The starting design is a 124-residue nanobody that sits against a largely helical face of an Hpt domain-containing protein from Ruthenibacterium. All structures and effects on binding described here are computational predictions, not measurements. Residues are numbered sequentially along each chain, rather than by an antibody scheme.

Target sequence: MNEPEFFSQLKAVDIDIDTALERFMGNQGLYVRFLLQLPEMLDFEAMRQSLEAQDQEAFYHQIHTLKGTAANLGVSAVSDCAHAILAELRTGGFRNMKKLQELLKEIETESERVVDTIHYCKGA

Starting design: QVQLVESGGGLVQAGGSLRLSCAASGRISRVNVVGWFRQAPGKEREFVAAIHWSRDFTYYADSVKGRFTISRDNAKNTVYLQMNSLKPEDTAVYYCAATSLLLIGLLPDDYDYWGQGTQVTVSS

Predicted structure:
């Protein structure tokens, strides 16, 4: 798949390409290279383990890292959900486990949409 | 908290070499990327090179590619910048920077921790 078609597919899943490219100084090739590395960086099993253990230090760090990385790549759906988890942790810790679990599941679902799009584009 | 301390700066003639070191201490398990920026008088801080702490990912600014090599020694918690074929335009304060983000960032605001800087002066 050529780059214009690739970017069109990413916009279809609500990736904010214009904002992301500003952070990569307009270097489209570099942006694509890092975006294609995204599937290797998503370790939801580790995040679930930290959440179930209520390990605030580990879980907060994992979500903060994911939020920042997703924001830099323009994956707003993921970064916004991660932000909501961090806000919940700051105000209530693990008191509302159901909300935290639901937000993490939403992040996983949205991340799967992006990962599937990346894989489709690599195979097309 | 992560502390970064640069060393190895100095005065060198054009065509010469210098090796910068960046020693990291503190909560370094949170660091995923370490990089070098530089700031010449009257200019903005600009990206030079960066390396991922645990993966074989490096990236170089076009202006230094082929002349500079970034490397790491995880046992010493240290990152190195080998600068060869130095030019007067490489004259700047060189800063070590670190981030918890999973990808190499090209902008100063992508980095959470900064060293004090070390002066590199290349005379003609």
């Amino acid at each position: 798949m050529n780059e214009p078609e690739f970017f069109s597919q990413l916009k279809a899943v609500d990736i904010d390409i214009d904002t992301a490219l500003e952070r990569f100084m307009g270097n489209q090739g570099l942006y694509v290279r890092f975006l294609l590395q995204l599937p290797e960086m998503l370790d939801f099993e580790a995040m679930r383990q930290s959440l179930e253990a209520q390990d605030q230090e580990a879980f907060y760090h994992q979500i903060h890292t994911l939020k920042g990385t997703a924001a830099n790549l323009g994956v707003s759906a993921v970064s916004d959900c991660a932000h909501a988890i961090l806000a919940e942790l700051r105000t209530g810790g693990f008191r509302n486990m159901k909300k935290l679990q639901e937000l993490l599941k939403e992040i996983e679902t949205e991340s799967e949409r992006v990962v599937d799009t990346i894989h489709y584009c690599k195979g097309a | 908290q992560v502390q970064l301390v640069e060393s190895g700066g100095g005065l060198v003639q054009a065509g010469g070499s210098l090796r910068l070191s960046c020693a990291a201490s503190g909560r370094i398990s949170r660091v995923n990327v370490v990089g070098w920026f530089r700031q010449a008088p009257g200019k903005e801080r600009e990206f030079v090179a960066a390396i991922h702490w645990s993966r074989d990912f490096t990236y170089y600014a076009d202006s230094v590619k082929g002349r500079f090599t970034i490397s790491r020694d995880n046992a010493k918690n240290t990152v190195y910048l080998q600068m060869n074929s130095l030019k007067p335009e490489d004259t700047a304060v060189y800063y070590c920077a670190a981030t918890s983000l999973l990808l190499i960032g090209l902008l100063p605001d992508d980095y959470d921790y900064w060293g004090q800087g070390t002066q590199v002066t290349v005379s003609s």

The binder's CDR3 supplies most of the interface. Its Leu101 lies against target Gly68, while Leu102, Leu103, Ile104 and Leu106 cover a hydrophobic patch that includes target Phe24, Phe34, Met41 and Leu73. Binder Asp109 and Asp110 form salt bridges with target Arg23, and CDR1 residues Arg27 and Arg30 pair with target Glu57. In CDR2, Tyr59 hydrogen-bonds to target Asn27.

In round 1, the Leu101Ser variant's predicted affinity probably sinks far below that of the starting design. Leucine rests on target Gly68, where the absence of a side chain leaves room on the helix surface. The small, polar serine presumably cannot fill this space, and the binder no longer has a reliable placement. Leu101 stays.

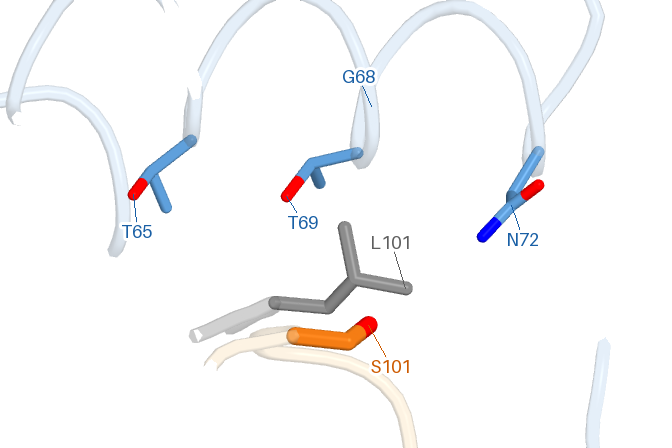
Leu101Ser near target Thr65, Gly68, Thr69 and Asn72, with the old side chain in gray, the new one in orange and target residues in blue. These views use one predicted model apiece and draw its polar contacts as dashes; the discussion ignores those that don't recur across predictions.

In round 2, it would seem that Arg30Lys with Leu101Gly leaves predicted affinity much lower. Binder Arg30 touches target His61 and pairs with Glu57. Lysine preserves its charge, whereas glycine removes the side chain that covers target Gly68. The complex is too uncertain for new contacts to be assigned. Round 1 casts suspicion on position 101, but the effects are not separated, and neither mutation is kept.

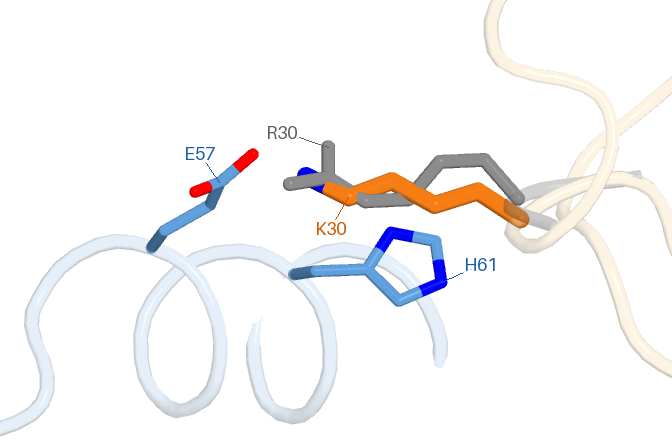
Arg30Lys near target Glu57 and His61, with the variant laid onto the earlier design's pose.

In round 3, Arg30Ile raises predicted binding. Isoleucine gives up the salt bridge to target Glu57 but stays against His61. A compact nonpolar side chain may suit that ring better, and the salt bridge appears dispensable, perhaps because binder Arg27 also serves Glu57. This variant becomes the working design.

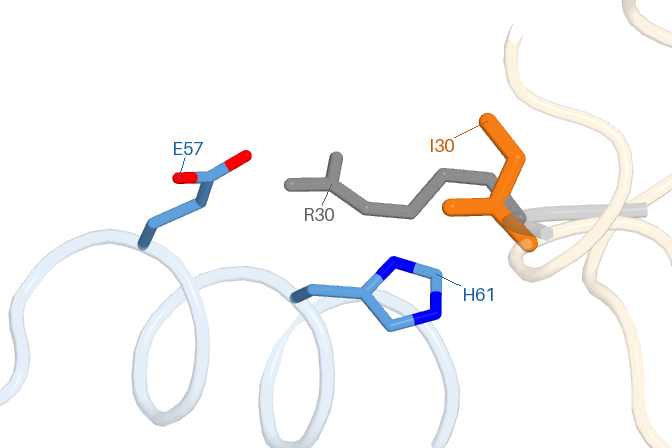
Arg30Ile beside target Glu57 and His61.

In round 4, the Leu101Ser variant, now carrying Ile30, shows much poorer predicted binding. The leucine over target Gly68 is again removed, and the binder's position is again unresolved. The CDR1 change evidently does not compensate, and the working design stands.

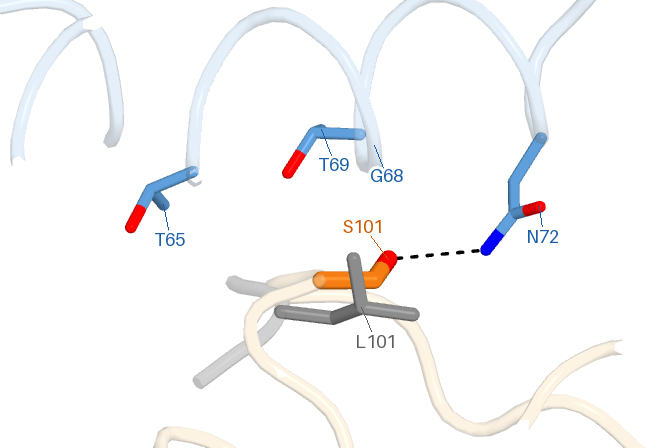
Leu101Ser near target Thr65, Gly68, Thr69 and Asn72.

Round 5 combines Leu101Ser and Leu102Ile, and the binder is now expected to bind far less readily. Binder Leu102 contacts target Met41, Thr65 and Thr69, and its backbone hydrogen-bonds to Thr69. The variant has no dependable binding geometry and is dropped. Because Ser101 does this by itself, little can be inferred about Ile102.

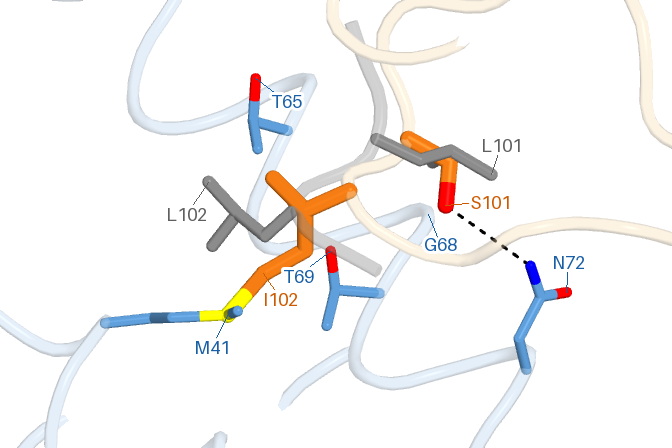
Leu102Ile and Leu101Ser among target Met41, Thr65, Gly68, Thr69 and Asn72.

In round 6, the Leu107Arg variant's predicted affinity probably stays level with the working design. Like the leucine, the arginine lies along target Arg23, and it also reaches Met25. However, it brings two positive charges close together, and binder Asp110 loses its hydrogen bond to target Asn72. These gains and costs may cancel. The mutation is not carried forward.

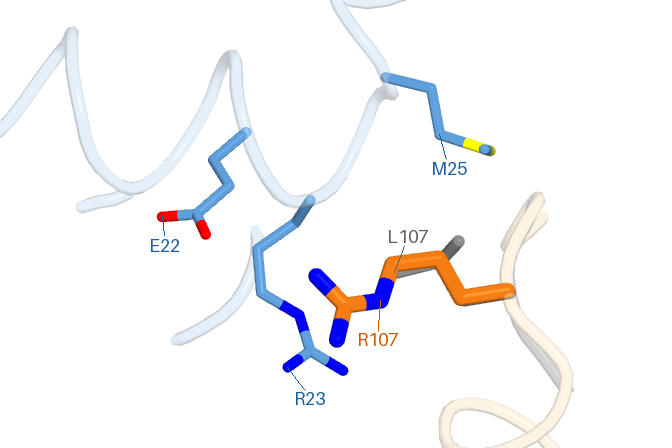
Leu107Arg beside target Glu22, Arg23 and Met25.

In round 7, it would seem that Leu101Phe with Leu106Ile leaves predicted affinity much lower. The original leucines touch target Gly68 and target Phe24 and Leu30, respectively, but the variant cannot be placed with confidence. Both replacements are hydrophobic, which suggests that shape matters in this loop. The ring at 101 may be too bulky, or the branching at 106 awkward. Neither is kept.

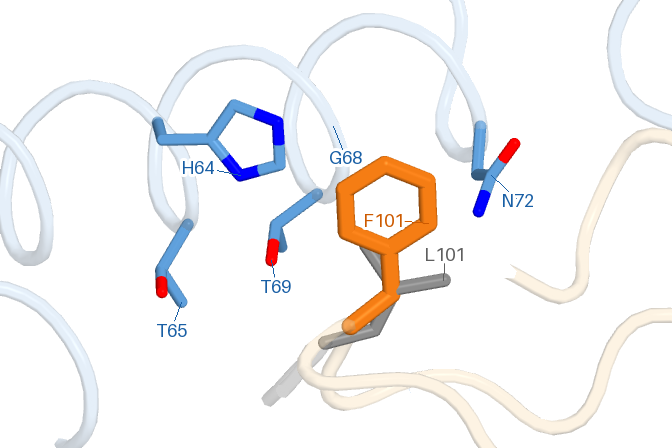
Leu101Phe near target His64, Thr65, Gly68, Thr69 and Asn72.

In round 8, Ser100Arg with Leu102Met sharply lowers predicted binding. Binder Ser100 only grazes target His61 and Thr65, while Leu102 sits against Met41, Thr65 and Thr69. Arginine could crowd the helix, and the more flexible methionine could fit less snugly. With no trustworthy arrangement of the complex, the cause remains open, and both are discarded.

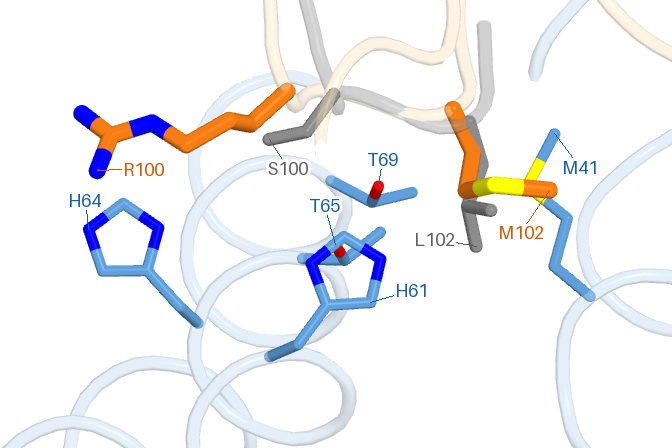
Leu102Met and Ser100Arg among target Met41, His61, His64, Thr65 and Thr69.

In round 9, the Arg55Gly variant shows better predicted binding. In the working design, this CDR2 arginine forms a salt bridge with target Glu40 and touches Met41, whereas glycine makes no lasting contact. Meanwhile, binder Leu103 leaves target Met41 and gains Phe24 and Asn72. Removing the long side chain may let CDR3 settle more favorably. Gly55 joins the working design.

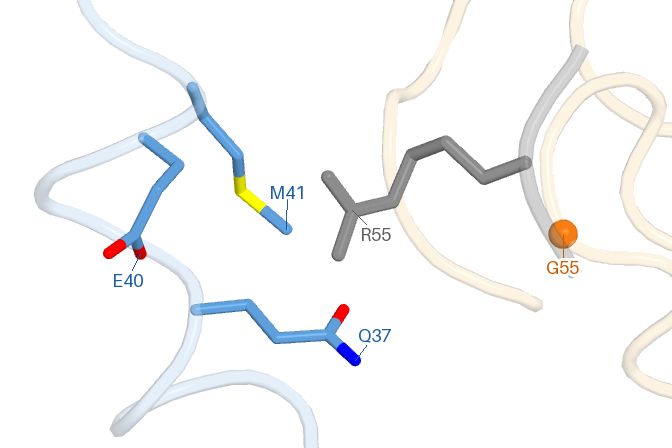
Arg55Gly near target Gln37, Glu40 and Met41.

Round 10 pairs Leu101Ile with Leu107Arg, and the binder is now expected to bind far less readily. Ile101 still covers target Gly68, and Arg107 lies against target Met25 and the like-charged Arg23. Binder Leu103 loses contact with target Thr69, which hints at a displaced loop, although these modest changes do not explain so large a drop. The pair is set aside.

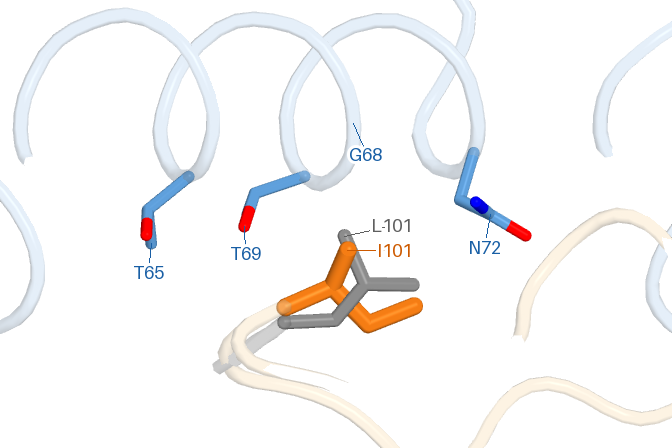
Leu101Ile near target Thr65, Gly68, Thr69 and Asn72.

In round 11, with Leu101Ile alone, predicted affinity probably sinks far below the working design. The leucine's contact with target Gly68 gives way to an uncertain placement of the binder. Isoleucine branches closer to the backbone than leucine and may fit poorly in the loop as it stands. This mutation could therefore account for round 10, and it is not retained.

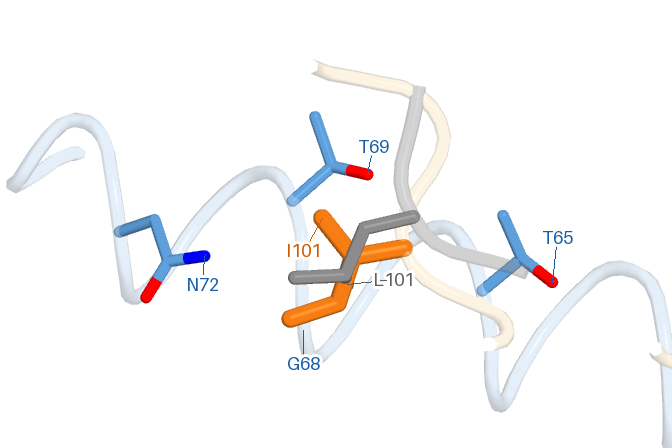
Leu101Ile, as a single mutation, near target Thr65, Gly68, Thr69 and Asn72.

In round 12, it would seem that Leu103Val with Gly105Ala leaves predicted affinity higher. Valine keeps target Phe24, Phe34, Asn72 and Leu73, and trades Thr69 for Met41. Ala105 brushes target Asn72, where glycine had no stable contact. Binder Asp112 gains a hydrogen bond to target His64, while Leu106 loses target Leu30 and Asp109 loses its salt bridge to target Arg23. A shorter side chain at 103 and a stiffer backbone at 105 may reseat the loop, though neither can be credited alone. Both enter the working design.

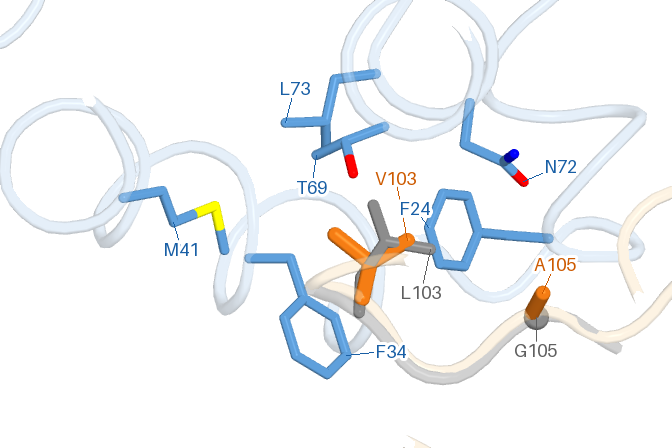
Leu103Val and Gly105Ala among target Phe24, Phe34, Met41, Thr69, Asn72 and Leu73.

In round 13, Leu101Ile with Leu107Arg raises predicted binding. Ile101 now touches target Thr69 as well as Gly68, and Arg107 stays against target Arg23 despite their shared charge. The variant differs from that of round 10 only by Val103 and Ala105, so these neighbors appear to reverse the pair's effect. Plausibly, the shorter valine leaves Thr69 available to the isoleucine. Both mutations are carried forward, with their separate contributions unknown.

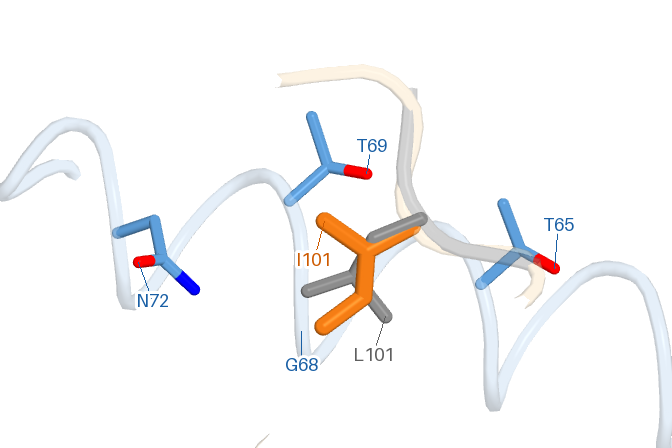
Leu101Ile beside target Thr65, Gly68, Thr69 and Asn72.

In round 14, the Ile104Arg variant shows much poorer predicted binding. Binder Ile104 rests on the aromatic ring of target Phe34, and with arginine the complex becomes ill-defined. A charged group is probably costly to bury in this nonpolar patch. Ile104 stays.

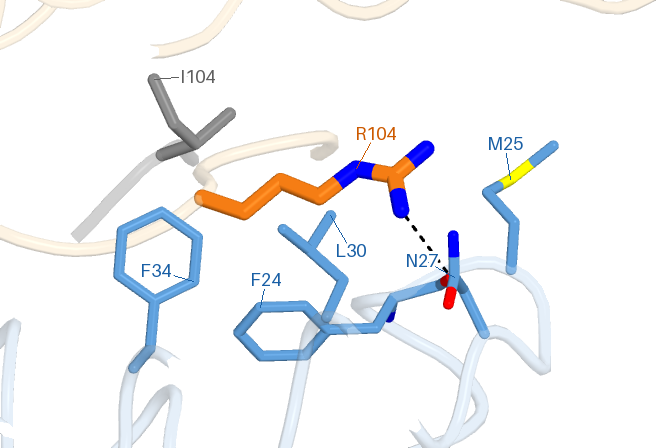
Ile104Arg near target Phe24, Met25, Asn27, Leu30 and Phe34.

Round 15 introduces Ala105Leu, and the binder is now expected to bind far less readily. Where alanine lightly meets target Asn72, leucine presses against both Asn72 and Phe24. However, binder Leu106 loses target Phe24, Tyr59 no longer rests against target Asn27, and Asp110 loses its hydrogen bond to Asn72. The larger side chain seems to displace its neighbors, and alanine is retained.

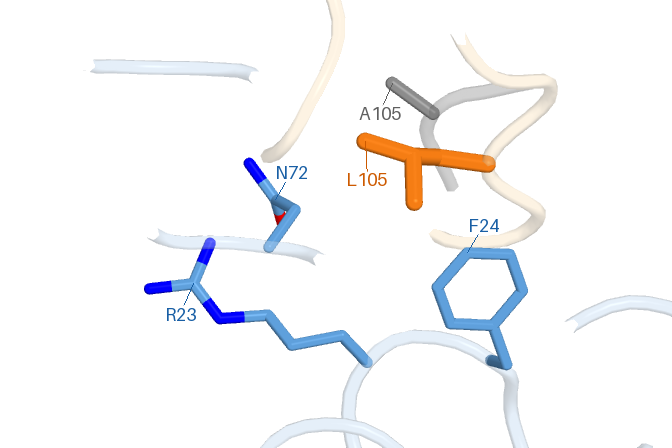
Ala105Leu beside target Arg23, Phe24 and Asn72.

In round 16, the Ile104Glu variant's predicted affinity probably sinks far below the working design. A carboxylate replaces the hydrocarbon against target Phe34, and no credible placement emerges. Since charges of both signs fare badly here, the loss of nonpolar contact is the likely common cause. The mutation is discarded.

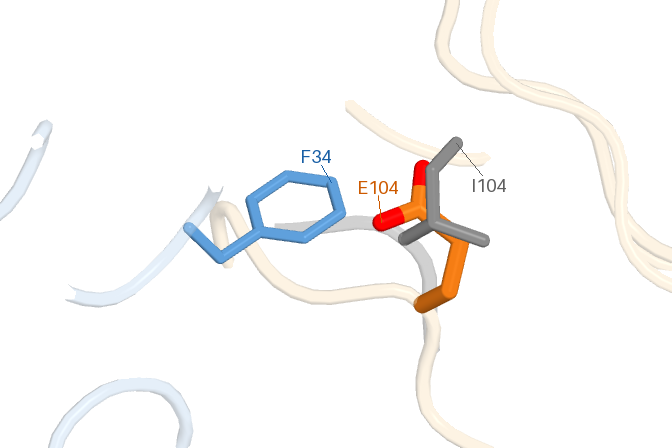
Ile104Glu near target Phe34.

The best design overall is that of round 13, carrying Arg30Ile, Arg55Gly, Leu101Ile, Leu103Val, Gly105Ala and Leu107Arg. Its interface is modelled with confidence, and its predicted binding is far better than that of the starting design.

Final design: QVQLVESGGGLVQAGGSLRLSCAASGRISIVNVVGWFRQAPGKEREFVAAIHWSGDFTYYADSVKGRFTISRDNAKNTVYLQMNSLKPEDTAVYYCAATSILVIALRPDDYDYWGQGTQVTVSS

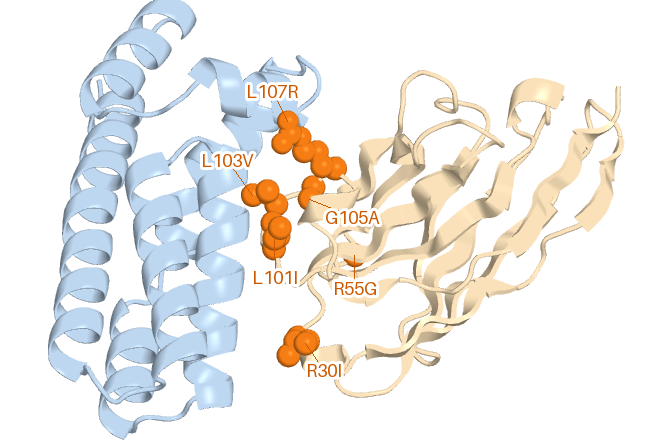
The whole final complex, with the target in pale blue, the binder in pale orange and side chains that differ from the start as orange spheres.

For this target, the predictions favor a hydrophobic CDR3 whose side chains fit together closely. Binder position 101 calls for a medium-sized aliphatic residue over target Gly68: leucine, or isoleucine in the company of Val103, Ala105 and Arg107. Leu102 covers target Met41 and Thr65, while Val103, Ile104 and Leu106 engage the patch around Phe24 and Phe34. Position 105 is best kept small.

Around this core, the favored design holds polar contacts from binder Arg27 to target Glu57, Tyr59 to Asn27, Ser100 to Thr65, Asp110 to Arg23 and Asn72, and Asp112 to His64, although none is tested in isolation. Isoleucine at binder position 30 and glycine at 55 are preferred to arginine, despite the salt bridges lost. The predictions disfavor serine at 101, either charge at 104 and bulk at 105, and they caution against judging a CDR3 mutation apart from its neighbors.